Side-chain swaps in a minibinder against a Paenibacillus GAF domain protein

The target is a GAF domain-containing protein from Paenibacillus, possibly one domain of a longer chain. Its sequence is: MTPTTVHIENILQRLTEITLSDFTAIGTANTHTRKIQWRPYFGSISSRTVKIKQQIYSGLTGDALRTGRFLQSNAANSHATDYSEAIMLIEKLKHIAVWPIYHKGQQCRVVILIGKREQVSYEPHQITAAAKLIEELEQNGDFPMLCFNESVPCK

The site combines helix and loop surfaces, with a small hydrophobic patch, several basic side chains and exposed backbone. The starting binder has 91 residues: MRIILINQGPAVPYTLPDDDPVYIAAFIEEDLRRAREAYRRSGDESLLPAIAELEAALAQAERVADEDEAGEGFPDDTEIYIPIPYPLPNQ

Folding the sequences together gives this model.
């Protein structure tokens, strides 16, 4: 396990703790396949999560990547048809928040997702604390290998 | 690929938000769980054909998900029929 991988996993654990989330994850978009894969993550309840190949502009995650903005969504999930994207169904998330990631002012093909298994919105102070931690991650270059202006072969 | 939901009540078309085989398998598995629970509670044998169809659809989706290393998903001309043995909650 590399120092970068351990550091990212520690950040996900911290995000989980400061936001009282049930699940946190990094989503990385691959422009060749036009799919998002979720790894690493923390708090997973499903072996399917590592296999997800979500369409790059689908769901809330896709909206966040397309707009470059922080977004939130709820699910009124009495049925599977109420889930708006795979990660919510597979991890049983009823509320998610998604940040697109920037490095040196440039949007990466990366998001951070946090979520709860109860339909309870995040409090403003939780969002503010998470955003500050994510900003520190962006500034310290913790994602330099994941952030490119032009397509470069993934490691 | 086309995903076709078969509603036993009044038909209302809808499209799943993603055609990822992993998502499709998870969707089918949840429907199957609900159908099995309904059968367990009611003893309604009319649910058994729908349960069998869901089991077959799940196996198909899982095979595709397991074999899809490149993320290409289902073959282009694939149609998956998913019986909904109960009314959709937002109809």
């Amino acid at each position: 396990m590399t120092p970068t991988t351990v550091h990212i996993e520690n950040i996900l654990q911290r995000l989980t703790e400061i936001t009282l989330s049930d699940f946190t994850a990094i989503g990385t978009a691959n422009t060749h396949t036009r799919k998002i894969q979720w790894r690493p993550y923390f708090g997973s309840i499903s072996s399917r999560t590592v296999k997800i190949k979500q369409q790059i502009y689908s769901g809330l995650t896709g909206d966040a990547l397309r707009t470059g903005r922080f977004l939130q969504s709820n699910a009124a999930n009495s049925h599977a048809t109420d889930y708006s994207e795979a990660i919510m169904l597979i991890e049983k998330l009823k509320h998610i928040a998604v940040w697109p990631i920037y490095h040196k002012g440039q949007q990466c093909r990366v998001v951070i997702l946090i979520g709860k298994r109860e339909q309870v919105s995040y409090e403003p102070h939780q969002i503010t604390a998470a955003a500050k931690l994510i900003e520190e991650l962006e500034q310290n270059g913790d994602f330099p290998m994941l952030c490119f202006n032009e397509s470069v072969p993934c490691k | 690929m086309r995903i076709i939901l078969i509603n036993q009540g009044p038909a209302v078309p809808y499209t799943l938000p993603d055609d990822d085989p992993v998502y499709i398998a998870a969707f089918i598995e949840e429907d199957l769980r609900r159908a099995r629970e309904a059968y367990r509670r009611s003893g309604d044998e009319s649910l058994l054909p729908a349960i069998a169809e869901l089991e077959a659809a799940l196996a198909q989706a899982e095979r595709v998900a397991d074999e899809d290393e490149a993320g290409e998903g289902f073959p282009d001309d694939t149609e998956i029929y998913i019986p909904i043995p109960y009314p959709l909650p937002n109809q």

All structures and outcomes here come from a structural model, so they are plausible predictions that no experiment has checked.

At the start, the binder's first helix lays Tyr23 and Ala26 against the patch formed by target Ala86, Leu89 and Ile90, while binder Phe27 rests on target Ala80 and Thr81. Binder Glu29 and Glu62 pair with target Arg48, and binder Glu30 with target Lys92. The binder loop from Pro17 to Asp20 meets the target loop from Lys53 to Ser58. Each trial modifies the reference, meaning the best design so far, and is judged against it.

Trial 1 is P85N, and predicted affinity increases. Neither proline nor asparagine at this binder loop position holds a contact with the target. Elsewhere, binder Arg34 loses its hydrogen bond to the backbone of target Ser78, and binder Pro89 leaves target His79. The contacts do not explain the gain. The swap is carried forward in the new reference.

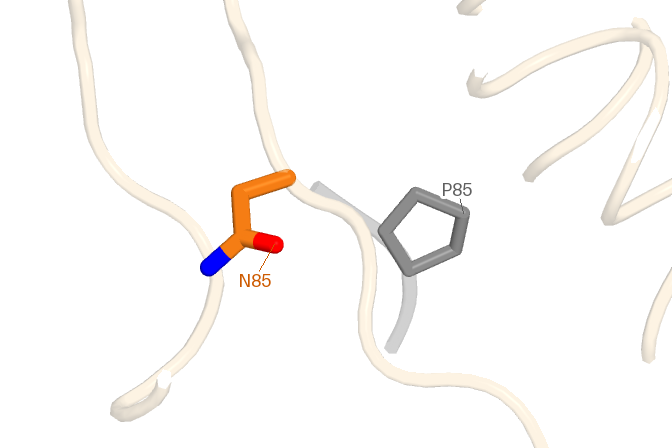
P85N, with the old binder laid onto the new pose, the old side chain gray and the new one orange; target residues, blue in close-ups, are too distant to appear here. These views use one predicted model apiece and draw its polar contacts as dashes; the description keeps to bonds found in a majority of the models.

Trial 2, D18I/E69D, gives a far poorer predicted binder. Binder Asp18 hydrogen-bonds to the backbone of target Gln55 and lies against that residue and Ala86. Isoleucine has no polar side-chain group and keeps none of these contacts. Position 69, in the binder's second helix, merely goes from grazing target Lys51 to grazing Lys53. The pose shifts, and binder Pro17 loses target Ser58 and Ser84. Losing Asp18 is the likelier cause, although the swaps are not tested separately.

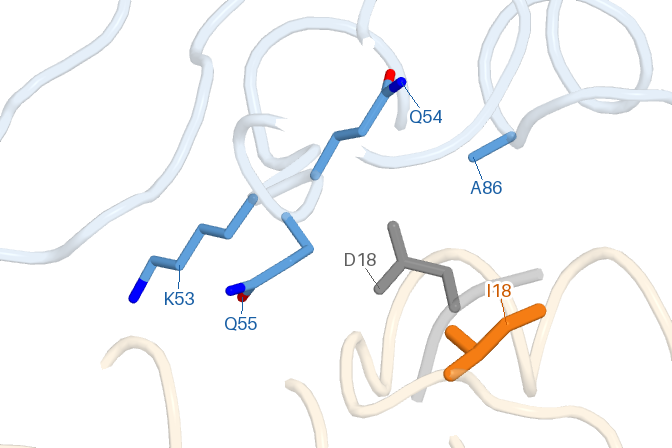
D18I beside target Lys53, Gln54, Gln55 and Ala86.

With D19E in trial 3, predicted affinity decreases sharply. Asp19 in the binder loop hydrogen-bonds to target Gln55, whereas glutamate finds no lasting partner. Its neighbors Asp18 and Asp20 also lose their packing against target Ala86 and Ile52, respectively. Because the charge is unchanged, the extra methylene probably puts the carboxylate in the wrong place.

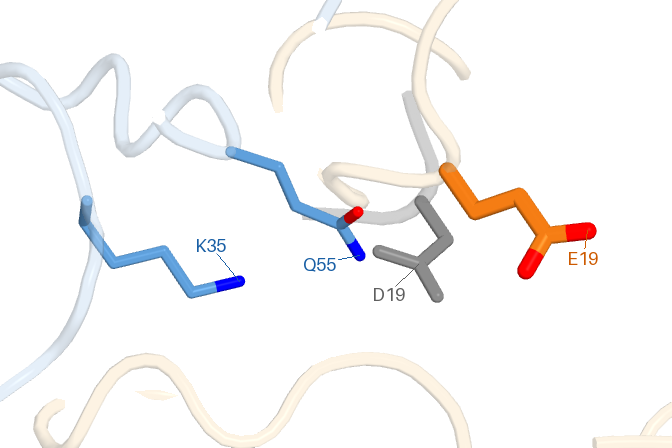
D19E with target Lys35 and Gln55.

Trial 4, P13D/D31N, outperforms the reference in silico. Binder position 13 is in a loop and position 31 is in the first helix, and neither engages the target steadily before or after. The pair removes a proline and relocates a negative charge, but no contact accounts for the result and neither swap can be credited alone. Both join P85N in the reference.

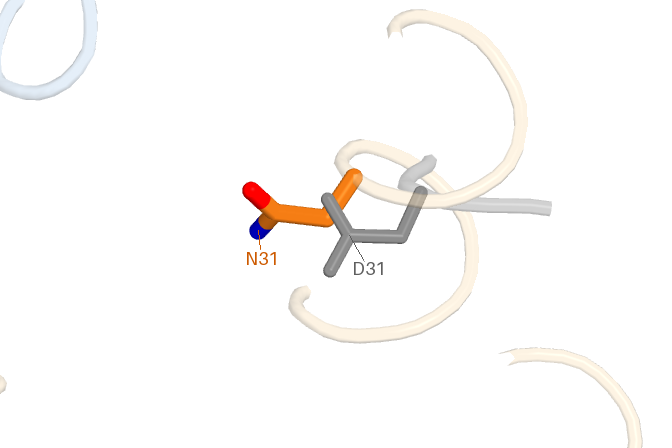
D31N, with no target residue near enough to draw.

In trial 5, D20W is predicted to be strongly deleterious. Binder Asp20 sits in the loop just ahead of the first helix, against target Ile52 and Lys53. With tryptophan there, the model cannot place the binder reliably. A small acid suits a spot beside a lysine, and a bulky, uncharged indole may simply not fit.

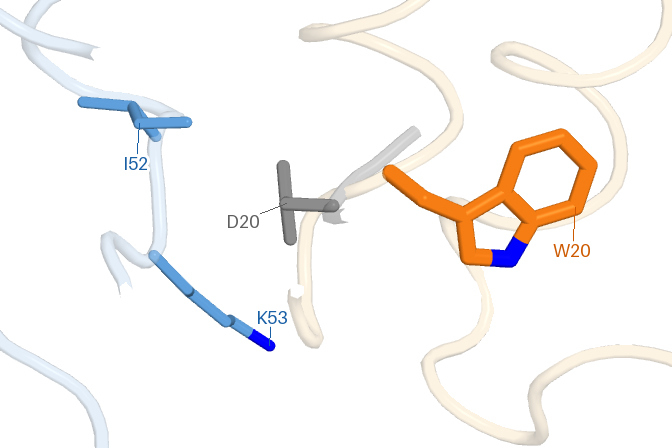
D20W laid onto the earlier pose, with target Ile52 and Lys53.

Trial 6, F27P/E62R, scores far below the reference in the model. Binder Phe27 lies against target Leu89 in the reference, and binder Glu62 forms a salt bridge with target Arg48. The variant has no dependable pose. Proline removes the aromatic ring and may kink the first helix, while arginine would face a like charge. Either could be responsible.

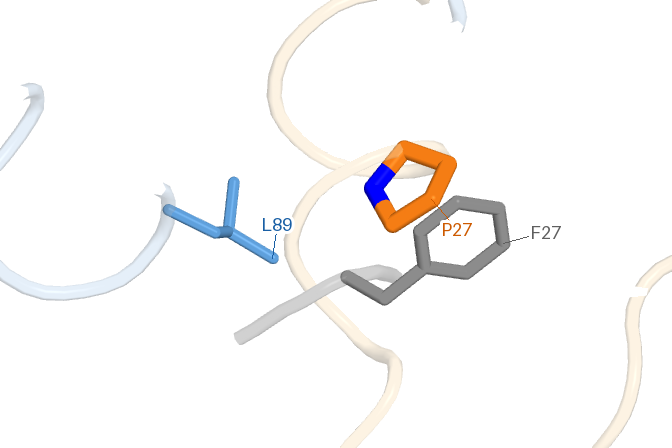
F27P superposed on the earlier pose, near target Leu89.

Trial 7 makes the swap D19N, and predicted affinity decreases. In the current reference, binder Asp19 has a salt bridge to target Lys35 as well as its hydrogen bond to Gln55. Asparagine, similar in size but neutral, loses both and only brushes Gln55. Together with D19E, this suggests that both charge and length matter, with added length the more costly change.

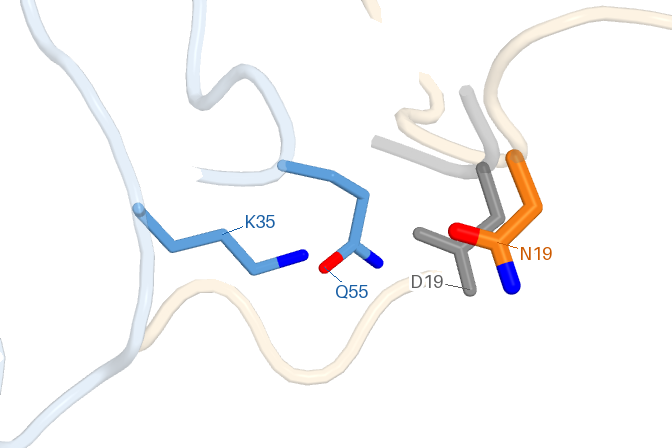
D19N beside target Lys35 and Gln55.

P17E/E67A, in trial 8, underperforms in silico. Binder Pro17 makes a backbone hydrogen bond to target Ser58 and rests on Ser84 and Glu85. Glutamate keeps none of this, and neighboring Asp18 lets go of target Gln55 and Ala86. A new salt bridge from binder Glu69 to target Lys51 does not compensate. Position 67 in the second helix has no steady contact in either form, so suspicion falls on losing the proline, whose ring may hold the loop in shape.

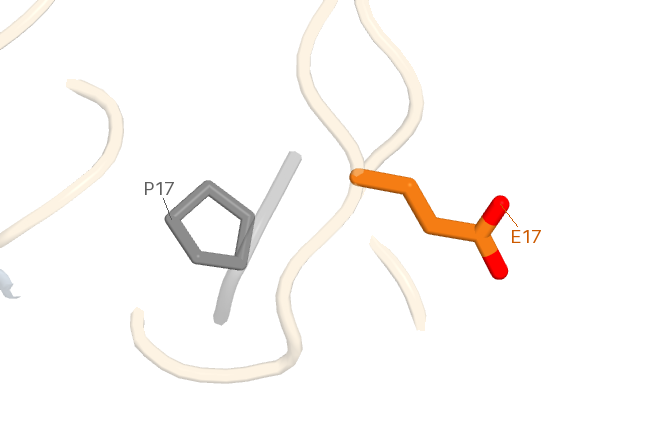
P17E, with the old binder laid onto the new pose and no target residue within drawing range.

Trial 9, D19Y/D20E, is a much poorer predicted binder. Tyrosine gives up the bonds from binder Asp19 to target Lys35 and Gln55. Binder Glu20 reaches the backbone of target Lys53 and Gln54 with new hydrogen bonds, but leaves Ile52. The pose shifts and binder Pro17 loses its contacts, so the new bonds appear to come at the expense of the rest of the loop. Each swap's share is unknown.

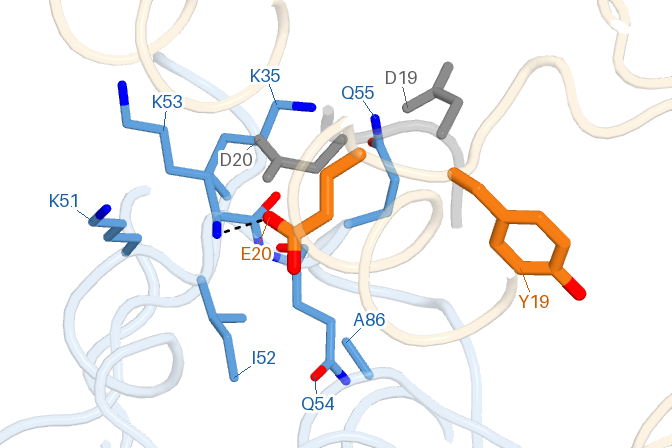
D19Y/D20E among target residues including Lys35, Ile52, Lys53, Gln54 and Gln55.

In trial 10, E62I causes a large decrease in predicted affinity. Glu62 reaches from the binder's second helix to form a salt bridge with target Arg48, while isoleucine makes no stable contact. Some loop packing is lost too, and gains such as binder Ala26 meeting target Ile90 do not offset the damage. This single swap suggests that Arg48 needs its second acidic partner even with binder Glu29 present.

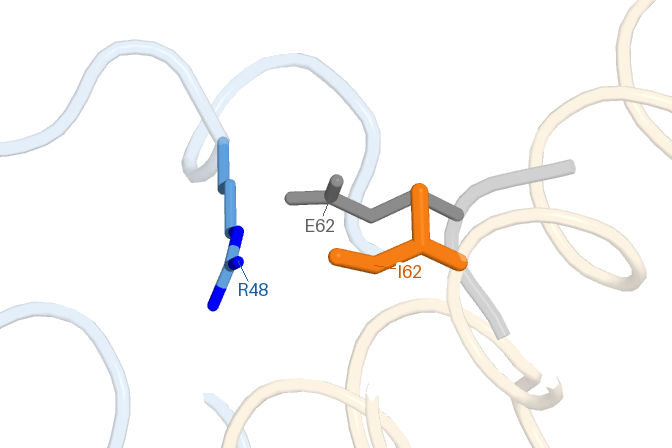
E62I next to target Arg48.

Trial 11, D20H, underperforms by a wide margin in silico. Histidine stays against target Lys53 but loses the aspartate's contact with Ile52. Along the same binder loop, Pro17 loses its bond to target Ser58, and Asp18 its packing against target Gln55 and Ala86, although the first helix gains contacts. As with tryptophan, a larger ring without negative charge seems to suit this loop badly.

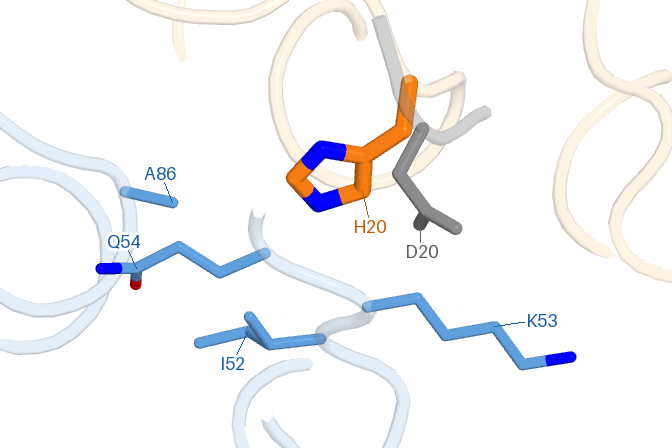
D20H with target Ile52, Lys53, Gln54 and Ala86.

Trial 12, F27P/E29K, is predicted to be highly deleterious. It removes two first-helix contacts, from binder Phe27 to target Leu89 and from binder Glu29 to target Arg48, and no reliable pose emerges. As in trial 6, a proline within the helix accompanies a charge reversal facing Arg48, so their effects cannot be separated.

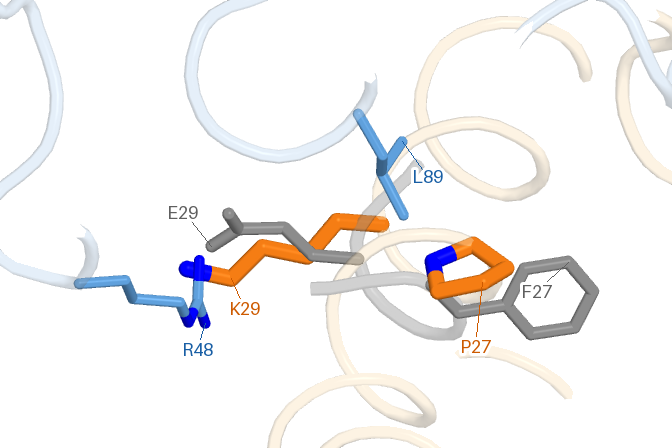
F27P/E29K laid onto the earlier pose, with target Arg48 and Leu89.

With A26E/E69A in trial 13, predicted affinity decreases steeply. Binder Ala26 nestles against target Arg48 and Leu89. Glutamate forms salt bridges with target Arg48 and Lys92 and touches Leu89 and Ile90, while binder Ala69 settles on target Lys51, which Glu69 only skimmed. These contacts look favorable, but the binder loop loses packing against target Ile52, Glu85 and Ala86. Burying a carboxylate by the hydrophobic patch may cost more than the bridges return, though E69A could also contribute.

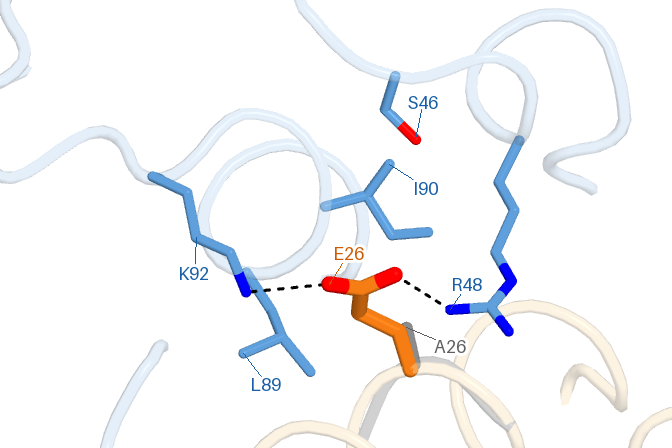
A26E among target Ser46, Arg48, Leu89, Ile90 and Lys92.

Trial 14, A26G, is a poorer predicted binder. Without the methyl group, this position only grazes target Arg48, Leu89 and Ile90. Other contacts rearrange, with binder Tyr23 gaining a hydrogen bond to the backbone of target Tyr83 and the loop losing some packing. Alanine probably serves better because it fills a small nonpolar space and favors a helix more than glycine does.

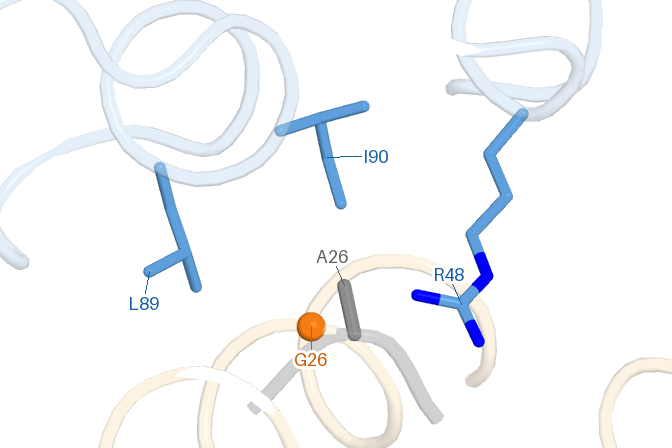
A26G facing target Arg48, Leu89 and Ile90.

In trial 15, P17Y/E29W scores far below the reference in silico. Large aromatics replace both the binder proline that meets target Ser58, Ser84 and Glu85 and an acid that pairs with target Arg48. The model finds no convincing placement. A distorted loop and a lost salt bridge are both plausible causes.

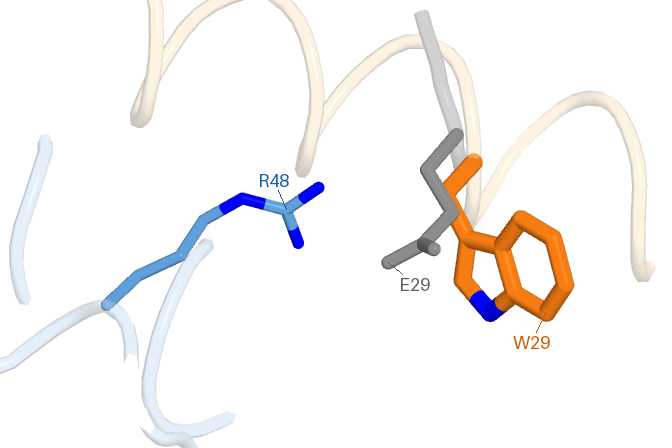
E29W superposed on the earlier pose, beside target Arg48.

Trial 16 is D18S/Y23F, and predicted affinity decreases greatly. Serine loses the hydrogen bond from binder Asp18 to the backbone of target Gln55 and scarcely reaches Ala86. Binder Pro17 and Asp19 lose their hydrogen bonds as well. In the first helix, Phe23 covers target Ala86 and Leu89 just as tyrosine did. This points to Asp18, as trial 2 does, without ruling out a role for the tyrosine hydroxyl.

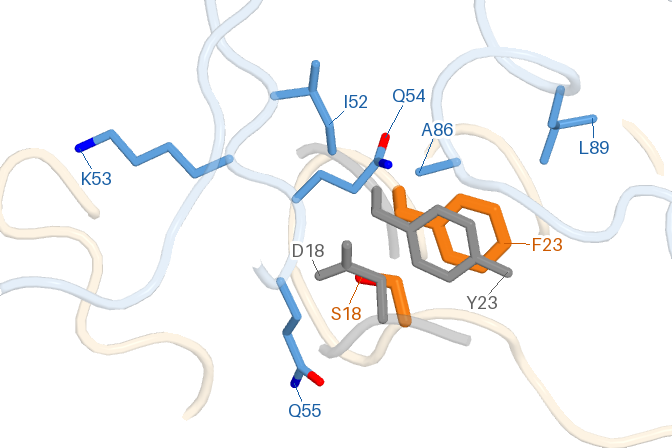
D18S/Y23F with target residues including Lys53, Gln55, Ala86 and Leu89.

P17L/E29K, in trial 17, is predicted to be severely deleterious. The binder has no trustworthy pose, so there are no new contacts to read. Leucine lacks the backbone constraint that binder Pro17 provides beside target Ser58 and Ser84, and lysine would turn the attraction between binder Glu29 and target Arg48 into repulsion. Both may contribute.

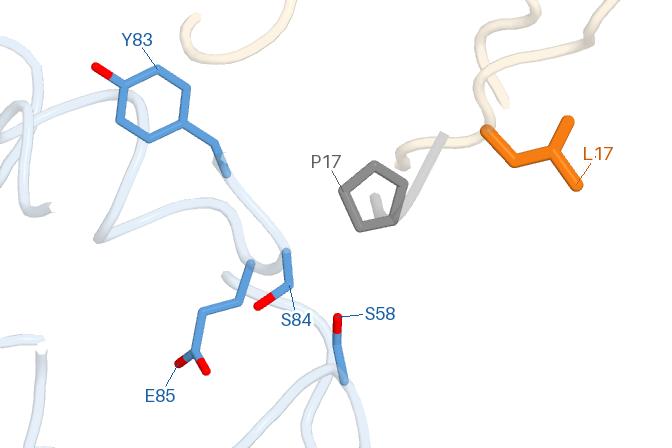
P17L laid onto the earlier pose, with target Ser58, Tyr83, Ser84 and Glu85.

Trial 18, P10R/F74Y, is a better predicted binder. Both positions lie in binder loops and have no persistent target contact before or after. Elsewhere, binder Phe27 gains packing against target Ala80 and Thr81, and binder Glu30 against Ala80, while binder Pro17 leaves target Glu85. The first helix may be seated better through an indirect effect, which cannot be assigned to either swap. Both are kept.

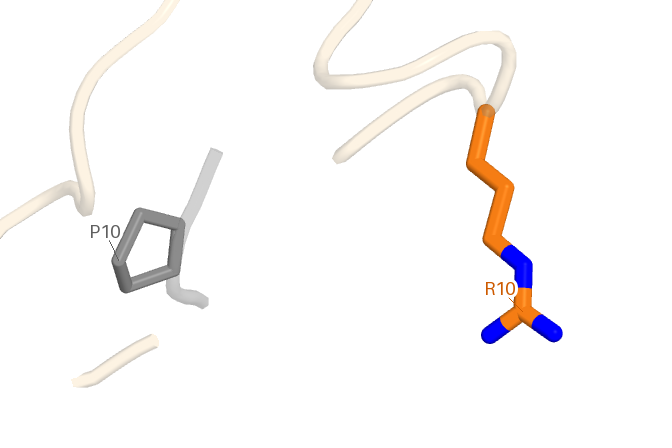
P10R, with the old binder laid onto the new pose and no target residue close enough to show.

The best design overall is that of trial 18, which carries P10R/P13D/D31N/F74Y/P85N and far outperforms the start in silico, with a confidently modelled interface. Its sequence is: MRIILINQGRAVDYTLPDDDPVYIAAFIEENLRRAREAYRRSGDESLLPAIAELEAALAQAERVADEDEAGEGYPDDTEIYIPINYPLPNQ

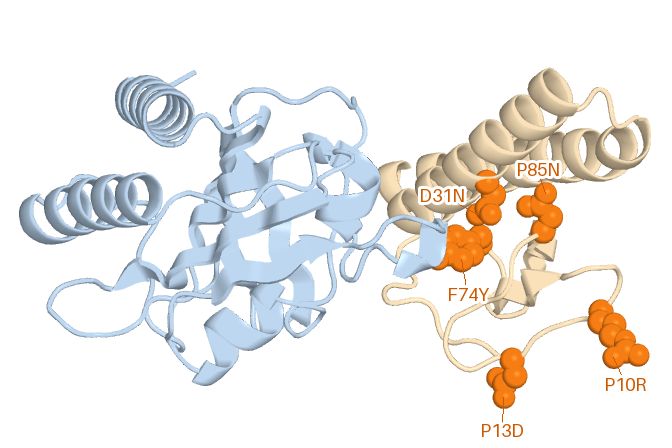
The whole final complex, with the target pale blue, the binder pale orange and the side chains that differ from the start as orange spheres.

The predictions favor a binder that keeps Pro17, Asp18, Asp19 and Asp20 together in its loop. The proline meets target Ser58 and Ser84, the next two residues hydrogen-bond to target Gln55, and the last fits against target Ile52 and Lys53. Single swaps argue against a longer or neutral side chain at binder position 19 and against bulky rings at 20. The case for Pro17 and Asp18 rests on paired swaps.

On the binder's helices, the predictions favor a small alanine at 26, flanked by the aromatic Tyr23 and Phe27 over target Leu89, and acids at 29 and 62 for target Arg48. Of these, only Ala26 and Glu62 are tested alone. Binder Val22 against target Ile52, Glu30 with target Lys92, and Arg34 by target Ser78 and His79 also belong to the interface but are never varied. Variants with proline or glycine in the contact helix, or with positive charge facing Arg48, fare poorly, and extra polar contacts do not rescue those that loosen the loop. Every predicted gain comes from positions without steady target contact, and each includes the replacement of a loop proline outside the interface, for reasons the contacts leave open. The predictions therefore favor preserving the contact residues and varying the scaffold around them.